# Side-chain swaps in a minibinder against a tail assembly chaperone

The site on the tail assembly chaperone from Faecalibaculum rodentium posed a problem of mixed chemistry. Its helices and strands presented aliphatic and aromatic side chains interspersed with acidic and basic ones, so a binder had to cover nonpolar surface without burying charges that lacked a partner.

Target sequence: MELIINEHPYNFRFGVGFLKDIQGRYKETSGNLTVQIPAGFKYQLAGMLDGDITALADILLTANKTETKRITPTELYGYLDDENTDIDVLVAEVVDFLSRANACKSLTKQVLEGIEKAKEEAKRYEEMKANKN

Starting minibinder, 79 residues: SKLEEEEAAVRAKYAKSPRGAVLLSDVGIEALILLLKVERGEEVSEEEVEKLKKNAAKNPEYEELVLKIAEEIEKEMNQ

Backbone model:
Amino acid sequence: MELIINEHPYNFRFGVGFLKDIQGRYKETSGNLTVQIPAGFKYQLAGMLDGDITALADILLTANKTETKRITPTELYGYLDDENTDIDVLVAEVVDFLSRANACKSLTKQVLEGIEKAKEEAKRYEEMKANKN
Amino acid sequence: SKLEEEEAAVRAKYAKSPRGAVLLSDVGIEALILLLKVERGEEVSEEEVEKLKKNAAKNPEYEELVLKIAEEIEKEMNQ
């Protein structure tokens, strides 16, 4: 995957190195409790799909680490902050590359299918709750 | 039953977002019920935590994550 950022081409590779390096955290805060649980690729992908721009940034930075030309976090964040950058189009492009990459395509499919299954479960819960009344 | 209501409520909560859906599939309903109890300030028994630890081995891919959840819950129980 290639992006032109500040007139420079940068490459992003969703390979085995990316899959091993990608990190994320599940965080739950209630009263005085904060649980921080490391979670990998699936959780970061879900975050990007939920509109968390920091998850998108982490995915792109991690996918660039294996490339000859490195982008700095400052340059990438500036690109993502730019009002001319269509974040929705960018997210869709990343999902397309993840869905095709040998390293990521199975896990990407599991995330997308899991989201649809969870929606079905939530719908059944709401129907069950309504029928109790 | 109360257990059926707890499971359904957790599924409804976590199914509302892509992140929640991943937690439902990878961490599992049992761990998320206990996390919800902690979030609400409800008591979690030692028996519930031990059962979670035993069941973590059934999902080797996510065993480490589930055991970390159990450890954090135990810290709250012992304060």

All structures and outcomes described here were computed, and none was measured in an experiment. Each mutant was made from, and compared with, the best design up to that point, called the reference.

## Glu39Gln

Glu39Gln brought a large predicted loss. The binder's Glu39, in helix 3, had rested against target Ser30, near the like charge of target Glu28. A neutral amide might have eased that repulsion, yet the mutant had no reliable bound structure. The contacts did not explain the result.

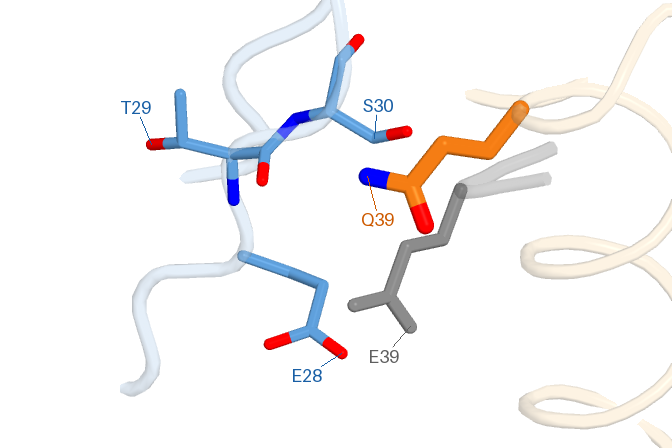
Glu39Gln is overlaid on the reference pose, with the old side chain gray, the new one orange, and target Glu28, Thr29 and Ser30 blue. Each close-up shows one of several predicted models, with close polar atoms joined by dashes; the text follows the consensus of the predictions, so the two can differ.

## Ala8Glu + Val22Tyr + Val38Ala

This mutant was predicted to bind far more weakly. In the reference, Ala8 had met target Tyr125, Val22 target Lys42 and Val111, and Val38 target Leu33. Added charge, added bulk or lost nonpolar surface could each have hurt, but the new pose was too uncertain to tell.

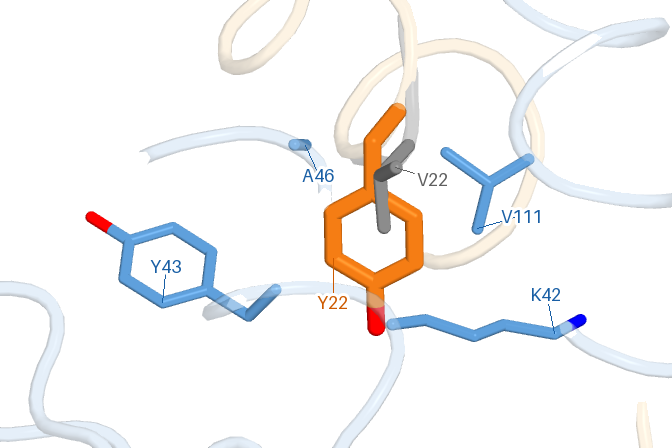
Val22Tyr is shown with target Lys42, Tyr43, Ala46 and Val111.

## Arg19Glu + Ala21Leu + Glu76Asp

Predicted affinity was much lower, and no dependable pose emerged. The binder's Arg19 had lain along target Tyr43, Ala46 and Gly47 and formed a salt bridge with target Asp52, which a glutamate would probably repel. Ala21 had sat against target Ile115, while Glu76 was peripheral. No swap could be blamed individually.

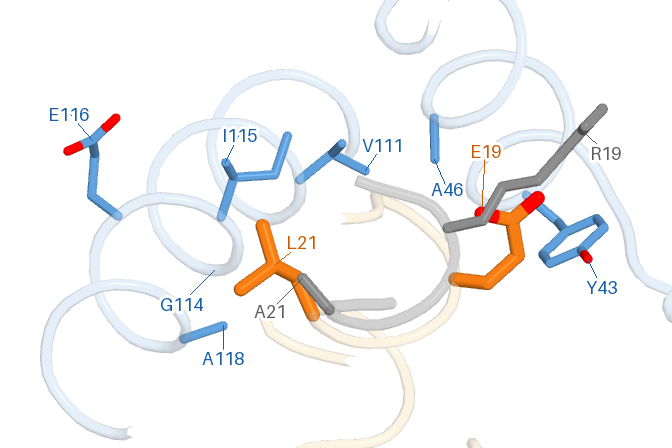
Arg19Glu + Ala21Leu is overlaid on the reference pose near target Tyr43, Ala46 and Ile115.

## Ala15Gly

Ala15Gly left predicted affinity about the same. The binder's loop alanine had touched target Ala118, whereas glycine made a backbone-to-backbone hydrogen bond with target Lys119. Binder Val22 also lost target Val111, so the changes may have offset one another. The swap was not kept.

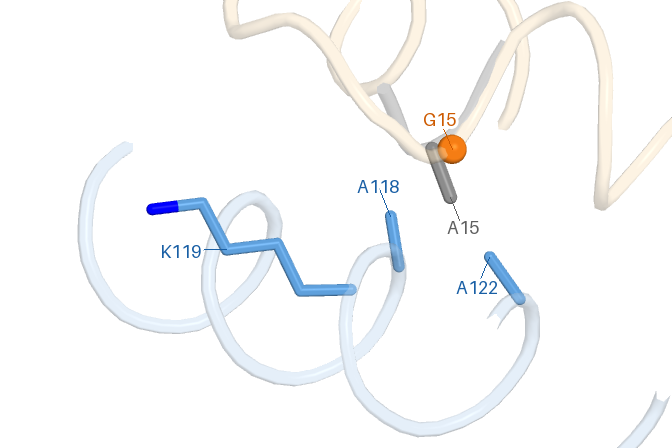
Ala15Gly is shown with target Ala118, Lys119 and Ala122.

## Ser17Lys + Leu23Val + Leu65Tyr

The combination underperformed badly in silico. Binder Leu23 and Leu65 had made nonpolar contacts with target Tyr43 and Ile37, respectively, and Ser17 had grazed target Asp50. Reshaping both leucines may have spoiled the fit, although no trustworthy structure showed how.

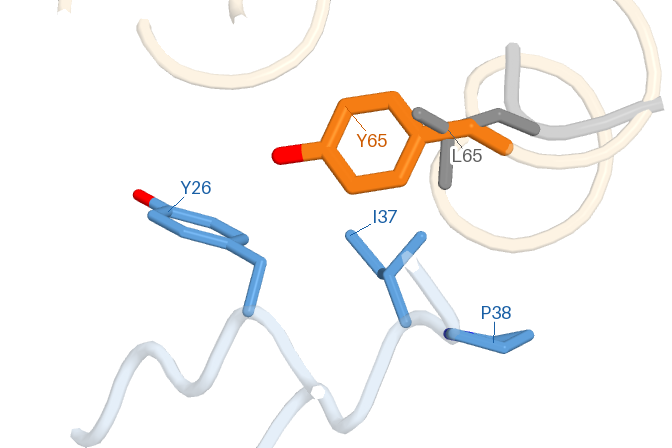
Leu65Tyr is overlaid on the reference pose beside target Tyr26, Ile37 and Pro38.

## Leu24Ile + Lys68Gly + Ile69Lys

These swaps were predicted to destabilize the complex greatly, and the pose became uncertain. The old contacts explained little, since Leu24 had only brushed target Ala118 and neither Lys68 nor Ile69 had a steady partner. A helical glycine, or a charge replacing isoleucine, may have weakened the binder's own fold.

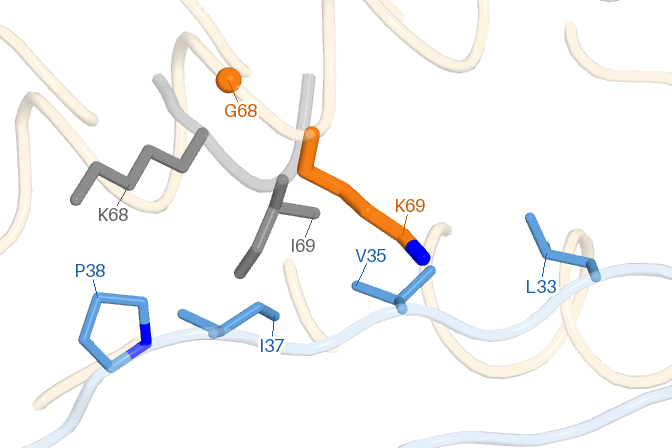
Lys68Gly + Ile69Lys is overlaid on the reference pose near target Leu33, Val35, Ile37 and Pro38.

## Ala21Ser + Leu23Tyr + Lys68Tyr

A large predicted loss followed, with no settled binding mode. Serine added a hydroxyl where Ala21 had met the nonpolar target Ile115, and tyrosine added a ring where Leu23 had met target Tyr43. Either could have fitted poorly, and their effects could not be separated from that of Lys68Tyr.

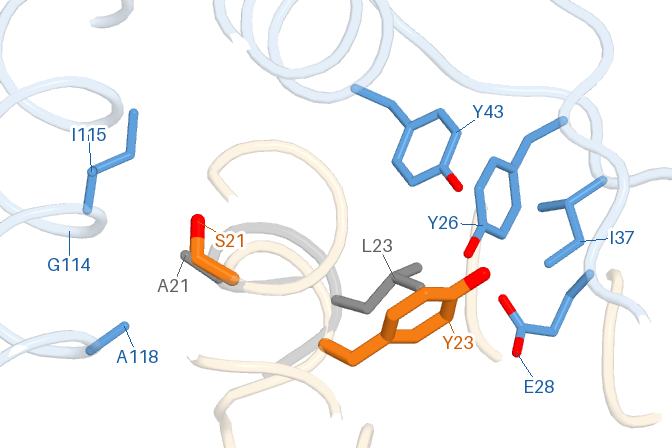
Ala21Ser + Leu23Tyr is shown with target Ile37, Tyr43 and Ile115.

## Tyr14Met

With Tyr14Met, predicted affinity was lower. The binder's tyrosine had hydrogen-bonded to target Glu28, a bond that a methionine side chain cannot donate. This plausibly contributed, although the mutant could not be placed with confidence.

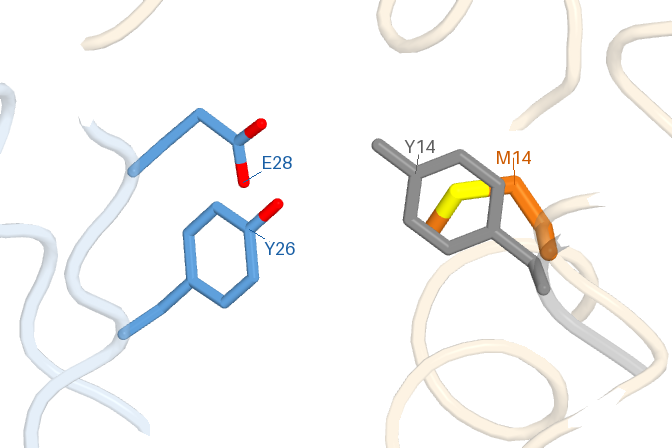
Tyr14Met is shown with target Tyr26 and Glu28.

## Arg19His + Glu39Ala + Tyr62His

Much weaker binding was predicted, without a reliable pose. Histidine, shorter than arginine and mostly neutral, was unlikely to preserve the salt bridge to target Asp52. The mutant also gave up Glu39, already sensitive on its own, and Tyr62, which had no consistent target contact.

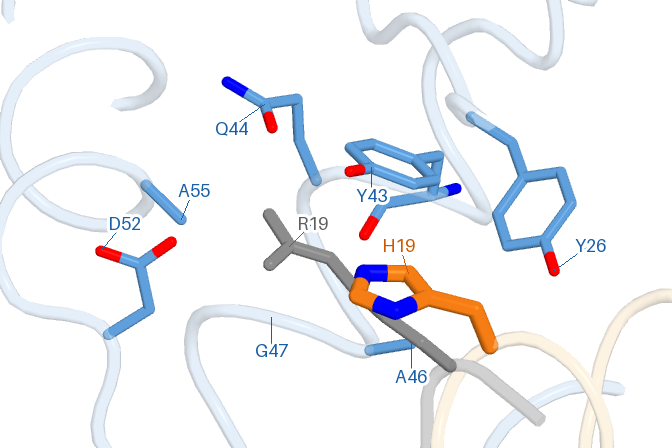
Arg19His is shown with target Tyr43, Ala46, Gly47 and Asp52.

## Leu24Ser + Leu35Ser + Glu39Ile

This set strongly underperformed the reference in silico, and its placement was unresolved. Neither binder leucine had engaged the target appreciably, so the serines may have cost internal packing. Replacing Glu39 beside target Ser30 was another possible cause.

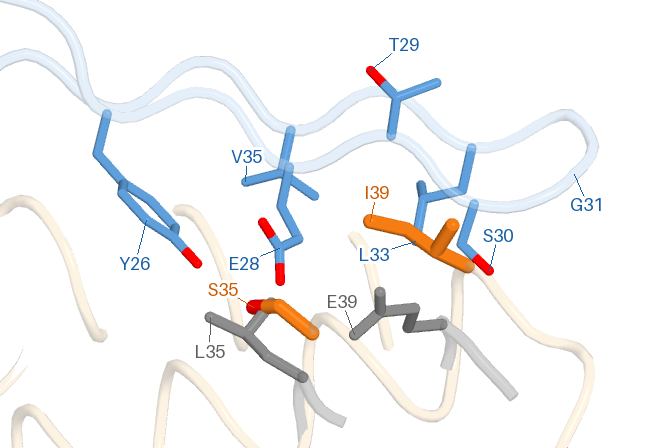
Leu35Ser + Glu39Ile is overlaid on the reference pose near target Glu28, Ser30 and Leu33.

## Gly20Ala + Val38Ile + Lys53Arg

Predicted affinity fell sharply. Of these binder residues, only Val38 had steadily touched the target, at Leu33. Extra bulk there, or at position 20 beside Arg19, might have disturbed a close fit, but with no credible pose the cause remained open.

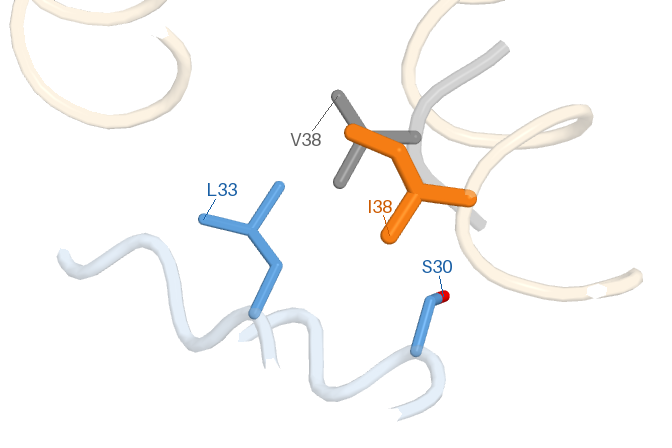
Val38Ile is shown with target Ser30 and Leu33.

## Arg11Tyr

The Arg11Tyr mutant was predicted to bind more tightly and became the reference. In binder helix 1, arginine had scarcely reached target Glu121, whereas tyrosine lay against target Glu121, Ala122 and Tyr125. A broad, rigid ring probably covered this helical face better than a flexible charged chain. Elsewhere, binder Tyr62 gained contact with target Pro38, while Lys13 and Tyr14 lost their salt bridge and hydrogen bond to target Glu28.

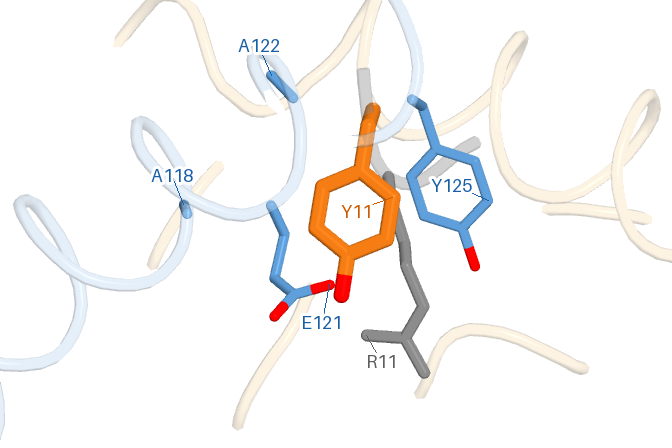
Arg11Tyr is shown with target Ala118, Glu121, Ala122 and Tyr125.

## Tyr11Lys + Lys13Trp + Arg19Gln

Against the new reference, this mutant showed a large predicted loss and no convincing pose. It removed both the Tyr11 ring and the charge of Arg19, which had paired with target Asp52. That arginine had also hydrogen-bonded to target Tyr26. Either removal could have mattered, as could the bulky replacement for Lys13, which had only skimmed target Ser30.

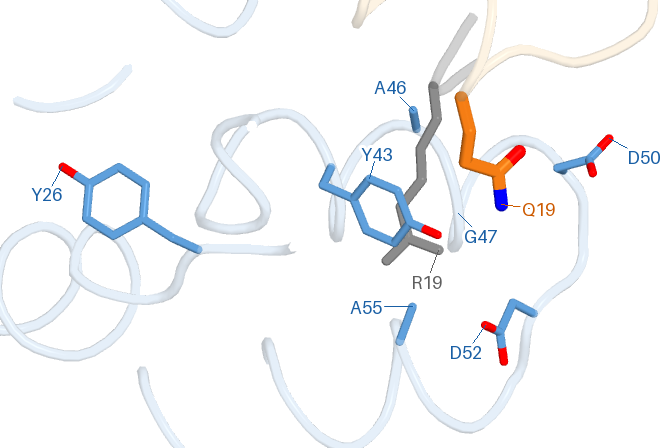
Arg19Gln is shown with target Tyr26, Tyr43 and Asp52.

## Ser17Arg + Pro18Ile + Glu61Leu

The swaps were predicted to destabilize the complex severely, leaving its geometry uncertain. Binder Pro18 had nestled against target Ala46, Leu49, Asp50 and Ile115, while Ser17 and Glu61 made only glancing contacts. Proline suits the beginning of a helix, so its replacement may have altered both the packing and the shape of helix 2.

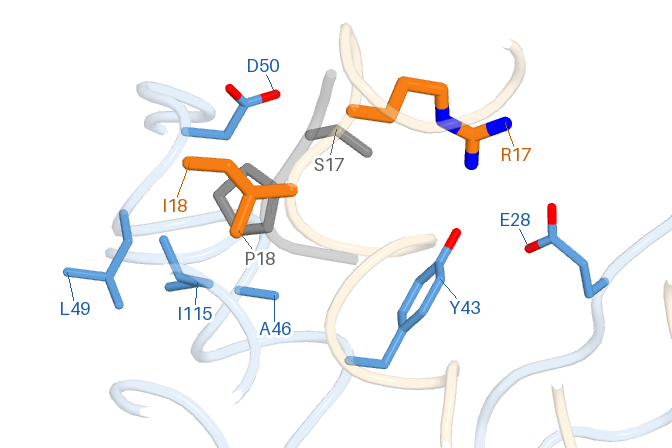
Ser17Arg + Pro18Ile is shown with target Ala46, Leu49, Asp50 and Ile115.

## Glu7Ile + Ala21Val + Tyr62Ile

Here too, predicted affinity was far lower. Glu7 had hydrogen-bonded to target Tyr125, Ala21 had touched target Ile115, and Tyr62 had leaned on target Pro38. The new contacts could not be assigned reliably. Every larger residue tried at binder position 21 had accompanied a loss, suggesting limited room, though none was tested alone.

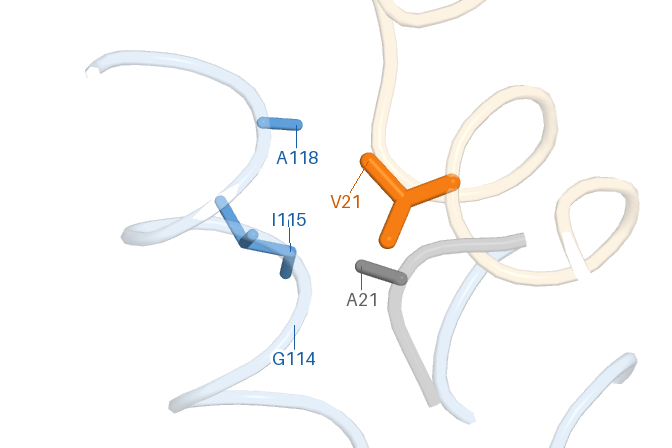
Ala21Val is shown with target Gly114, Ile115 and Ala118.

## Ala15Gly + Gly28Val + Glu64Lys

This mutant outperformed the reference in silico by a wide margin, and all three swaps were carried forward. Glu64 had lacked a steady partner, but Lys64 lay against target Gln36 and hydrogen-bonded to it. Gly15 kept only a faint contact with target Ala118, and binder position 28 had no steady contact before or after.

The binder also shifted on the target. Its Glu5 reached target Met128 and formed a salt bridge with target Lys132, and its Ala9 met target Tyr125. In exchange, Glu7 left target Tyr125 and Tyr11 left target Ala122. The lysine may have anchored helix 5, valine may have steadied helix 3, and glycine may have let the loop adjust. Credit could not be assigned, although Ala15Gly alone had been neutral in the starting design.

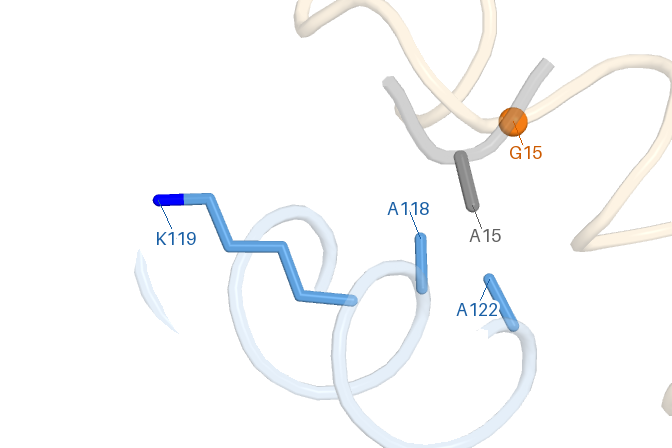
Ala15Gly is shown beside target Ala118, Lys119 and Ala122.

## Ala12Asp + Arg19Thr + Lys68Arg

The mutant was predicted to bind much more weakly. Asp12 retained alanine's contacts with target Ala122 and Tyr125 but brought a negative charge near target Glu126. Thr19 still touched target Tyr43 and Ala46 and gained a hydrogen bond to target Asp50. However, it lacked arginine's salt bridge to target Asp52 and its hydrogen bonds to target Gln44 and the Tyr43 backbone.

Arg68 kept target Val35 but lost target Leu33. Binder Tyr14 picked up that leucine, while Val22, Glu61 and Glu72 lost contacts. Repulsion and the missing arginine network were both plausible causes.

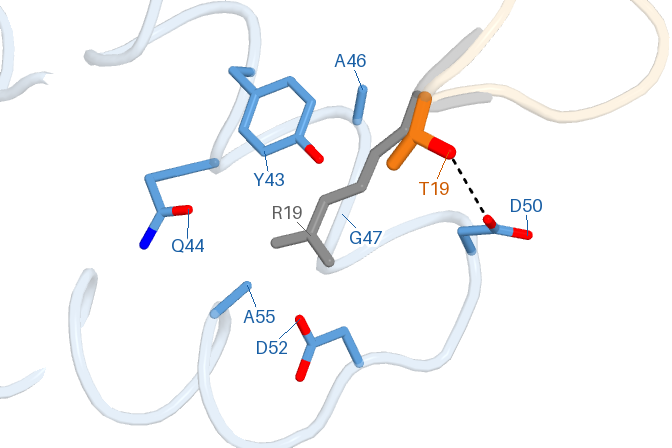
Arg19Thr is shown with target Tyr43, Gln44, Asp50 and Asp52.

## Ala12Ile

Ala12Ile alone produced a large predicted loss. Alanine had fitted against target Ala122 and Tyr125, whereas isoleucine met target Tyr125 and Glu126. Binder Tyr11 and Val22 gained contacts, but Glu5 lost target Met128, Ala9 lost target Tyr125, and Arg19 lost its bond to the target Tyr43 backbone. The larger side chain probably kept helix 1 from seating closely, a reading also compatible with the aspartate mutant.

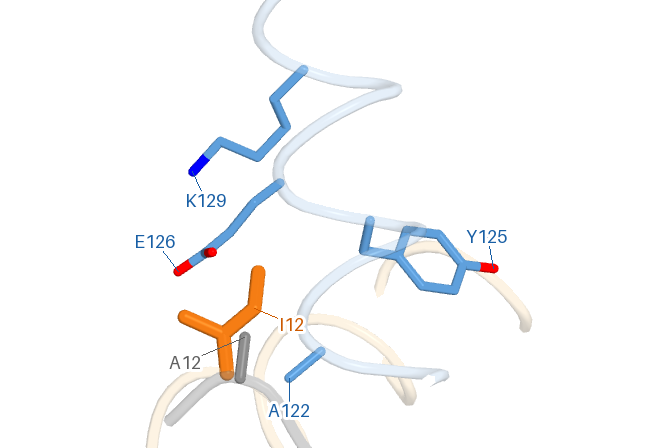
Ala12Ile is shown with target Ala122, Tyr125, Glu126 and Lys129.

## Glu4Asp

Predicted affinity was essentially unchanged by Glu4Asp, and the reference was retained. The shorter acid gave up a marginal contact with target Arg124, while binder Glu5 gained one with target Tyr125. Position 4 appeared to contribute little to the interface.

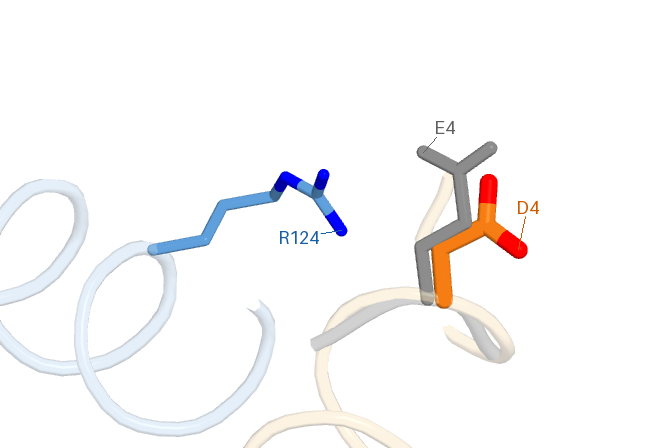
Glu4Asp is shown with target Arg124.

## Arg11Tyr + Ala15Gly + Gly28Val + Glu64Lys

The best design overall combined these four swaps, and its predicted affinity was far higher than that of the start. Its interface was modelled with confidence and ran through binder helices 1, 2 and 5.

Final sequence: SKLEEEEAAVYAKYGKSPRGAVLLSDVVIEALILLLKVERGEEVSEEEVEKLKKNAAKNPEYEKLVLKIAEEIEKEMNQ

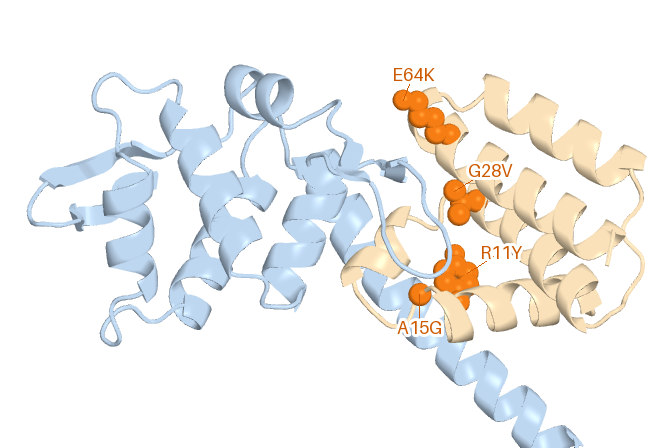
The final complex is shown with the target pale blue, the binder pale orange, and side chains that differ from the start as orange spheres.

## What the target wanted from a binder

Along the target helix from Ala118 to Lys132, the predictions favored an aromatic ring beside small residues. Tyrosine at binder position 11 and alanine at 12 had the clearest support, each from a single swap. Binder Ala8, Ala9 and Ala12 lay against target Tyr125, and the acidic Glu5 paired with target Lys132.

In binder helix 2, the favored arrangement placed the nonpolar Pro18, Ala21, Val22 and Leu23 over a patch including target Tyr43, Ala46, Val111 and Ile115. Arg19 supplied a long, positive hydrogen-bond donor reaching target Asp52 and Gln44. Every replacement at these positions accompanied a large predicted loss, though always alongside other swaps.

Across the target stretch from Leu33 to Pro38, the preferred model used binder Glu61, Tyr62, Leu65, Lys68 and Glu72 for packing, with Lys64 hydrogen-bonding to target Gln36. The evidence supported Lys64, Gly15 and Val28 only as a group.

The predictions argued against bulk at binder position 12 and, less directly, against an acid there, a larger residue at 21, or the loss of Arg19. They also disfavored Glu39Gln and Tyr14Met in the starting design, so those positions merited caution even though neither was among the final interface contacts.